Interface mutations in a minibinder against a Fagaceae cystatin domain

The target is a cystatin domain-containing protein from the Fagaceae, the beech and oak family, and the sequence used may represent a single domain.

Target sequence: MKALNCFYLLSLLTLSLYATAMGGTGVFLDKGGWQPIRDVKDPFIQTLGWISVTQHNKRTGPPLSFVEVFKADIRKDKGTYYRVDLTAKDRLVSKKYQAIILELEEGLDLMSFTPLGR

Starting binder, a helical miniprotein of 93 residues: SEEEVAEKAEYVIRAAEELAELAEEKDMEDPETRILIAFIVKIAINFIFMSREERRRAVRRAKSVLEFFFEDNGLPDSEVLERIHELLDEALQ

Predicted structure:
């Protein structure tokens, strides 16, 4: 029933308008370093976060539950590197982590996943 | 051409619709599923305004993210998933 999905469609439209209004990454400030991504709430950036946690969970225990990405940086070098700072729950305790993901034409690859401390 | 871009945008729209139907059918309303669907919908909405390089990158990203999603959720139903992949592949051509 299409009325049943009305809230769902409105949610998708809202997210799309928000992401479009906040879109873009700053990529030209420093060729040798990381540049901040202004739209951290972009669905692709959030996706990088949960992929990072998911891949980490496959390699290690205990499993973490993804919460959100709250800071992200981009570095273009042969491919595109993303550095995301994310919150994930270790059981009932929220902790912060930093992941580095490499994007190539063939896919996404988790390069590192490290705690940010307290 | 404008006709080819419009055709490719329709493939992305259809893929987003198939994913949303799969998510509803499997009762997958978790945040990760919503983020994935939002990501694909954003591509569809912006498709006609993207350059050729941006369109190719966007669709390749969608395919990569979808593969992680399937792997993580252990989805056994390959027919719908294959159809979503075929739609995205058509959008790449």
């Amino acid at each position: 029933m299409k009325a049943l999905n009305c809230f769902y469609l409105l949610s998708l439209l809202t997210l799309s308008l928000y992401a479009t209004a906040m879109g873009g990454t700053g990529v030209f400030l420093d060729k040798g370093g990381w540049q901040p991504i202004r739209d951290v709430k972009d669905p692709f950036i959030q996706t990088l976060g949960w992929i990072s946690v998911t891949q980490h969970n496959k390699r290690t225990g205990p499993p973490l539950s993804f919460v959100e990405v709250f800071k992200a940086d981009i570095r273009k070098d042969k491919g595109t590197y993303y550095r995301v700072d994310l919150t994930a729950k270790d059981r009932l305790v929220s902790k912060k982590y930093q992941a580095i993901i490499l994007e190539l034409e063939e896919g996404l690859d988790l390069m590192s996943f490290t705690p940010l401390g307290r | 051409s404008e006709e080819e871009v419009a055709e490719k945008a329709e493939y992305v729209i259809r893929a987003a619709e198939e994913l949303a139907e799969l998510a509803e059918e499997k009762d997958m309303e978790d945040p990760e599923t919503r983020i994935l669907i939002a990501f694909i919908v954003k591509i569809a909405i912006n498709f006609i305004f993207m350059s050729r390089e941006e369109r190719r990158r966007a669709v390749r990203r969608a395919k990569s993210v979808l593969e992680f999603f399937f792997e993580d959720n252990g989805l056994p139903d390959s027919e719908v998933l294959e159809r979503i992949h075929e739609l995205l592949d058509e959008a790449l051509q």

The site lies along a target helix presenting P43, F44, T47, W50, I51 and T54. This largely nonpolar strip is bordered by acidic D39, D42 and E103 towards one end and basic K58 at the other, and the binder meets it with helices 2 and 3. All structures and binding effects described here are computed predictions rather than measurements. Each candidate carries mutations in the current lead, the best binder up to that point.

1. The mutation is R to E at position 57, in helix 3. Benchmarked against the starting design, this candidate ranks lower for predicted binding. Binder R57 lies near the like charge of target K76, which a reversal might relieve, but the candidate cannot be placed reliably on the target, leaving the loss unexplained.

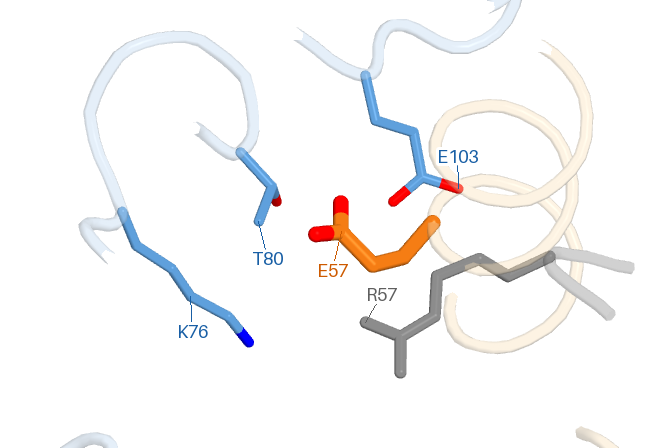
R (gray) to E (orange) at position 57, overlaid on the earlier pose, with target K76, T80 and E103 in blue. Each close-up shows one of several predicted models, with close polar atoms joined by dashes; some don't hold up in repeat predictions, and the text doesn't count them.

2. This candidate combines E to P at position 32 with D to E at 72. In the model it seems to bind more strongly, and it becomes the current lead. Binder P32 still rests against target W50, while E72 keeps target T54 and adds a salt bridge to K58, plausibly through its longer reach. The pose shifts, with binder F68 exchanging target L108 for W50 and T54. Neither mutation can be credited alone.

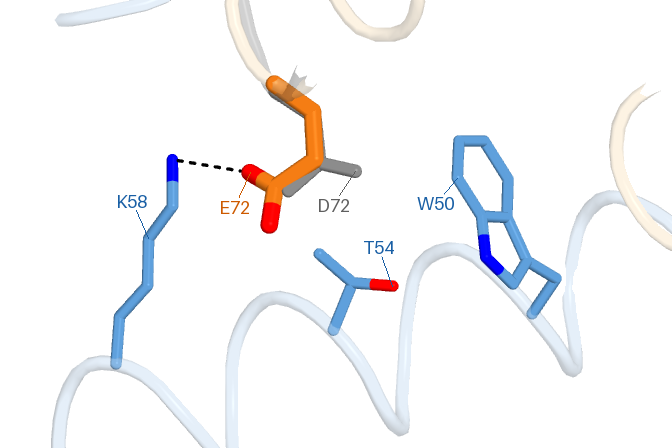
D to E at position 72, overlaid on the candidate's pose, with target W50, T54 and K58.

3. The mutations are V to K at position 5, P to E at 32, V to K at 65 and F to Q at 68. Together they greatly weaken predicted binding, and no credible complex emerges. In the current lead, V65 touches target T47 and I51, and F68 covers target W50, I51, T54 and Q55. Polar replacements probably suit this patch poorly, although their effects are not separated.

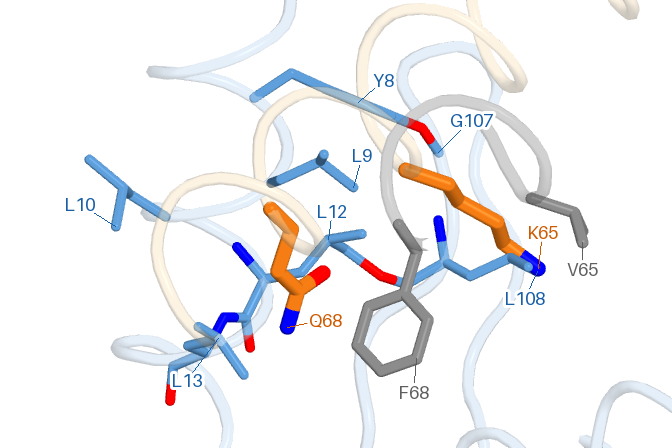
F to Q at position 68 and V to K at 65 on the earlier pose, with target residues including L9, L12 and L108.

4. Helix 3 receives R to P at position 61 and S to G at 64. Predicted affinity falls sharply, and the binder's placement becomes uncertain. Binder S64 only grazes target G107, but R61 lies against target F44, hydrogen bonds to Y82 and pairs with E103. Beyond removing that side chain, the mutations may destabilize the helix, as proline and glycine often do.

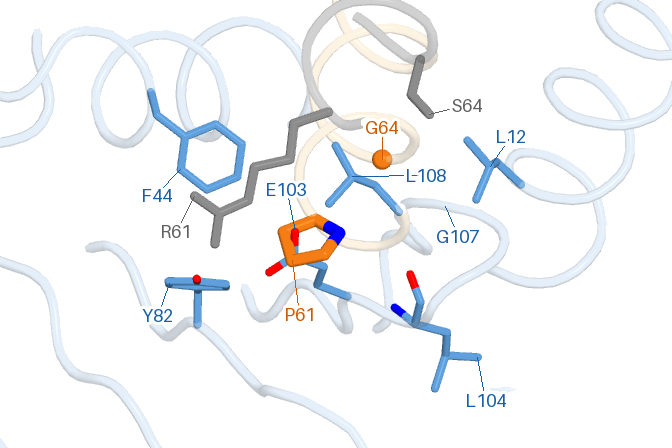
R to P at position 61 and S to G at 64 on the earlier pose, with target F44, Y82, E103 and G107.

5. A binder loop receives S to V at position 78. Against the current lead, this candidate ranks far lower for predicted binding and has no dependable pose. S78 makes no lasting contact with the target, so the interface does not explain the result.

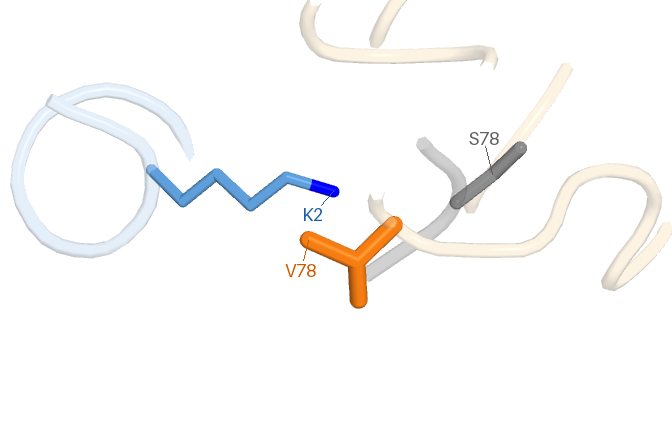
S to V at position 78 on the earlier pose, with target K2.

6. The mutation is E to D at position 71, in helix 3. The modelled candidate seems to bind less strongly than the current lead. Binder E71 has no steady partner, whereas D71 forms a salt bridge with target K58 in a shifted pose. An added ion pair therefore need not improve the interface as a whole.

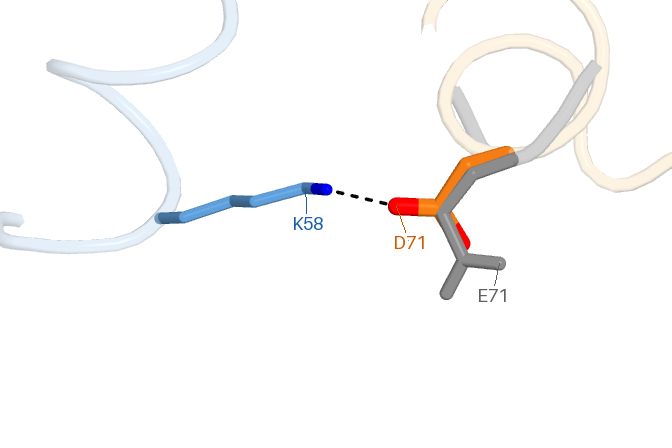
E to D at position 71, overlaid on the candidate's pose, with target K58.

7. This candidate carries F to Y at position 68, E to L at 71, S to A at 78 and E to P at 82. The combination weakens predicted binding. Binder Y68 retains target W50, I51 and Q55 but loses T54, and the other positions lack steady target contacts before and after. The lost packing or a proline in helix 4 could contribute.

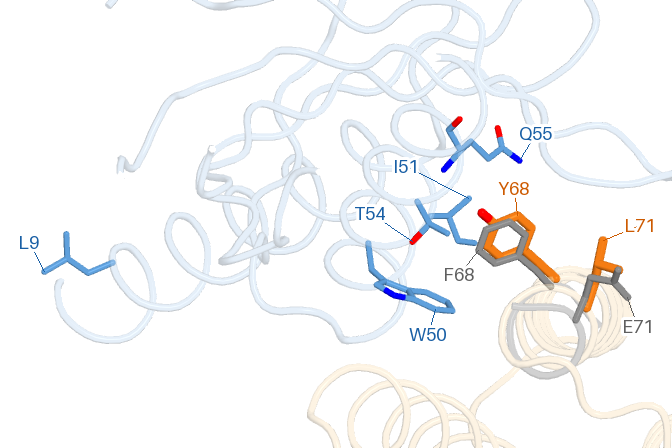
F to Y at position 68 and E to L at 71, with target W50, I51, T54 and Q55.

8. The mutations are P to Y at position 32 and E to R at 72. Computed affinity falls relative to the current lead. Binder Y32 loses target W50, and R72 leaves target T54 and K58 to lie against F66 and hydrogen bond to the backbone of F66 and V67. Repulsion from K58 may encourage this different pose.

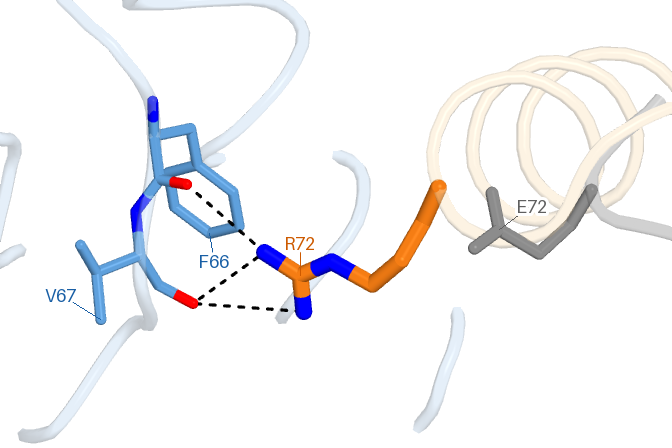
E to R at position 72, overlaid on the candidate's pose, with target F66 and V67.

9. Here K to F at position 42 accompanies D to L at loop position 77. The candidate ranks far below the current lead for predicted binding, with no trustworthy placement. Binder K42 touches target P43 and forms salt bridges with D39 and D42, which phenylalanine cannot do. That loss is a likely cause, although an indirect effect at the noncontacting position 77 remains possible.

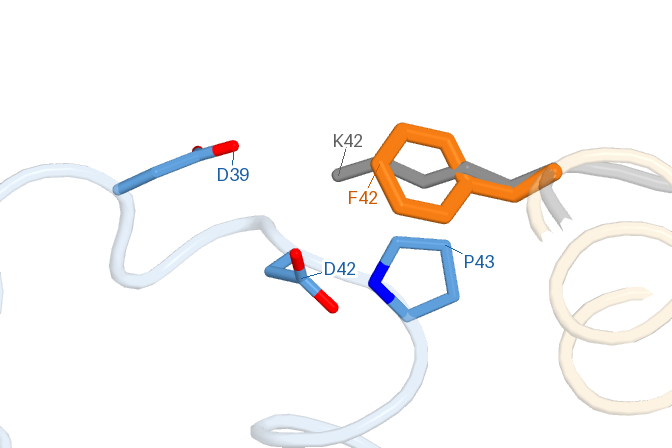
K to F at position 42 on the earlier pose, with target D39, D42 and P43.

10. Helix 2 receives I to L at position 35. The candidate seems, by prediction, to bind more strongly, and it becomes the current lead. Both side chains touch target P43, Q46 and T47, so the contacts alone give no explanation. The pose shifts, and leucine's different branching may permit a better fit.

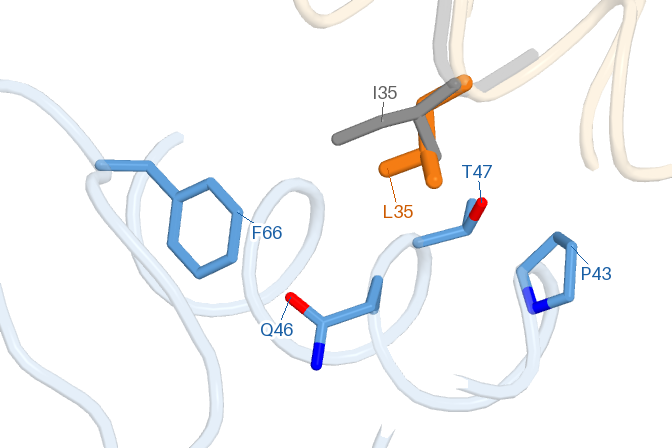
I to L at position 35, with target P43, Q46, T47 and F66.

11. The mutations are I to G at position 45 and S to I at 64. They improve predicted binding and are both carried forward. Where binder S64 only brushes target E106 and G107, I64 packs against G107 and L108. Position 45 has no persistent target contact, so the added nonpolar surface at 64 is the likelier, though unisolated, contributor.

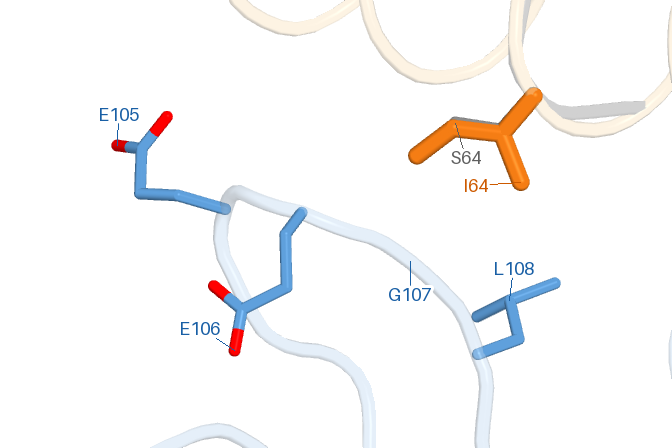
S to I at position 64, overlaid on the candidate's pose, with target E105, E106, G107 and L108.

12. This candidate combines E to Q at position 2, P to I at 32, R to Y at 57 and R to I at 61. Predicted affinity falls steeply, and no reliable pose is found. In the current lead, P32 touches target W50, both arginines pair with target E103, and R61 hydrogen bonds to target Y82. Depriving E103 of both partners may account for part of the loss.

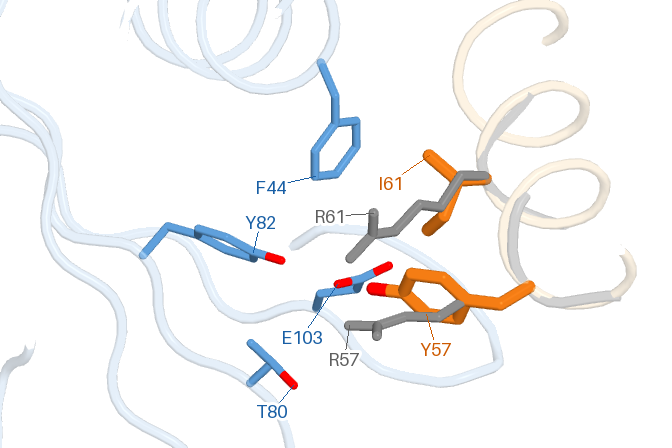
R to Y at position 57 and R to I at 61 on the earlier pose, with target F44, T80, Y82 and E103.

13. The mutations are R to D at position 61 and E to K at 72. Benchmarked against the current lead, the candidate ranks far lower for predicted binding and cannot be positioned with confidence. In the earlier pose, two salt bridges would presumably become repulsions, with binder D61 facing target E103 and binder K72 facing target K58.

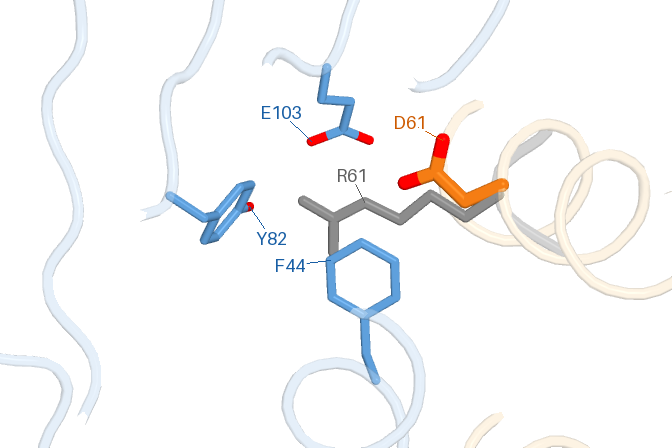
R to D at position 61 on the earlier pose, with target F44, Y82 and E103.

14. Helix 2 receives F to K at position 39. The modelled candidate seems to bind far less strongly than the current lead, with no well-defined complex. Binder F39 covers target P43 and F44, and burying a charge against these nonpolar rings is probably costly.

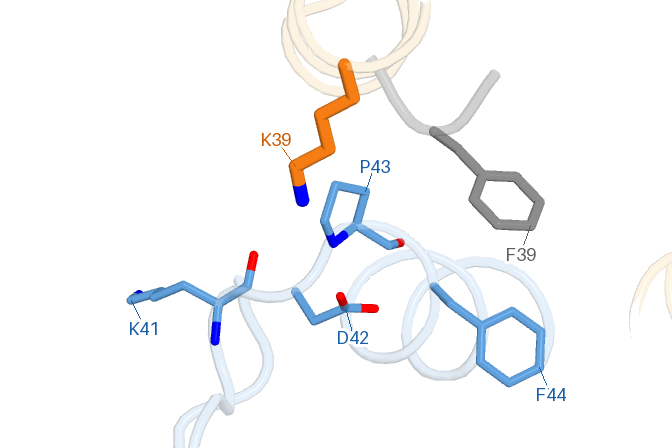
F to K at position 39 on the earlier pose, with target K41, D42, P43 and F44.

15. The mutation is P to L at position 31, in helix 2. It improves predicted binding and is retained. Binder P31 has no stable contact, whereas L31 reaches target F66 on a strand. This nonpolar contact appears to outweigh binder L35's loss of target P43 and T47.

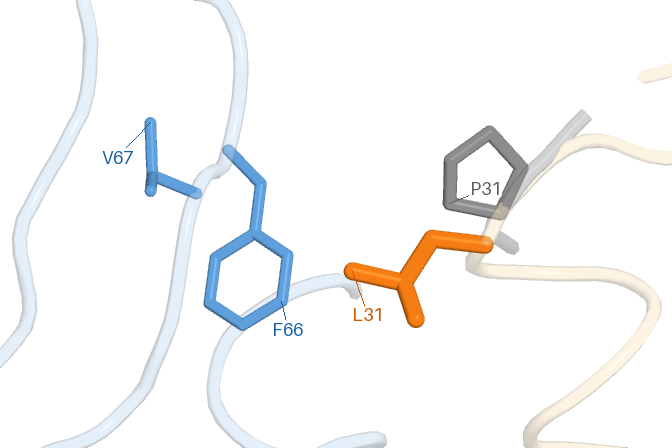
P to L at position 31, with target F66 and V67.

16. Helix 1 receives V to L at position 5. Predicted affinity stays about level, and the current lead is unchanged. Neither side chain engages the target. Elsewhere, binder R60 gains a salt bridge to target E103, while binder R57 approaches the like charge of target K76.

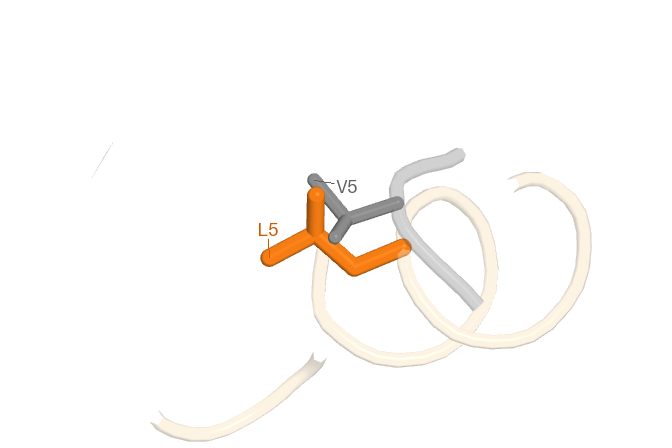
V to L at position 5, with no target residue close enough to draw.

17. This candidate carries F to L at position 39, E to S at 53, R to E at 57 and R to H at 61. It ranks above the current lead for predicted binding and replaces it. Binder L39 preserves contact with target F44, and position 53 remains outside the interface. Binder H61 still packs against target F44 and E103, but a hydrogen bond to E103 replaces arginine's salt bridge and its bond to Y82. Binder R60 switches its salt bridge from target E105 to E103, perhaps offsetting the nearby negative charge of binder E57. Since R to E at 57 is unfavorable alone in candidate 1, its presence here does not show that it helps, and no single mutation can be credited.

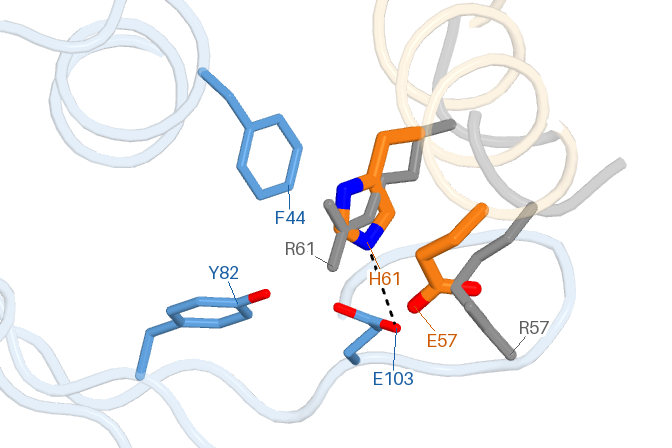
R to H at position 61 and R to E at 57, with target F44, Y82 and E103.

Candidate 17 is the best design overall and also inherits the mutations of candidates 2, 10, 11 and 15. It ranks far above the starting design for predicted binding, and its interface is modelled with confidence.

Final binder sequence: SEEEVAEKAEYVIRAAEELAELAEEKDMEDLPTRLLIALIVKIAGNFIFMSRSERREAVRHAKIVLEFFFEENGLPDSEVLERIHELLDEALQ

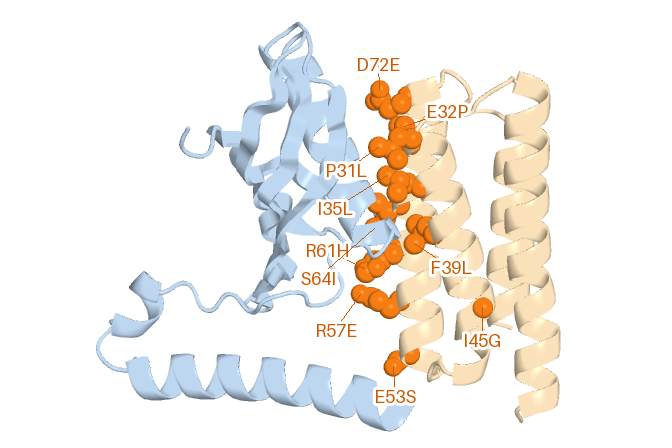
The final complex, with the target pale blue, the binder pale orange and side chains that differ from the start as orange spheres.

The predictions favor a binder that covers the target helix with nonpolar side chains. On binder helix 2, P32, L35, A38 and L39 meet target W50, Q46, P43 and F44 respectively, while V65, F68 and F69 on helix 3 span the target from F44 to Q55. Aliphatic residues extend this surface, with binder L31 on target F66 and binder I64 on target E106 to L108. At the margins, the favored designs supply complementary polar groups: lysine at 42 for target D39 and D42, glutamate at 72 for target K58, and arginine or histidine at 61, supported by R60, for target E103.

The predictions disfavor lysine at binder position 39, aspartate at 71 and, for unclear reasons, valine at 78. Combined mutations also suggest avoiding polar residues at 65 and 68, proline within helices 3 and 4, loss of the charge at 42, and charge reversal at 61 or 72.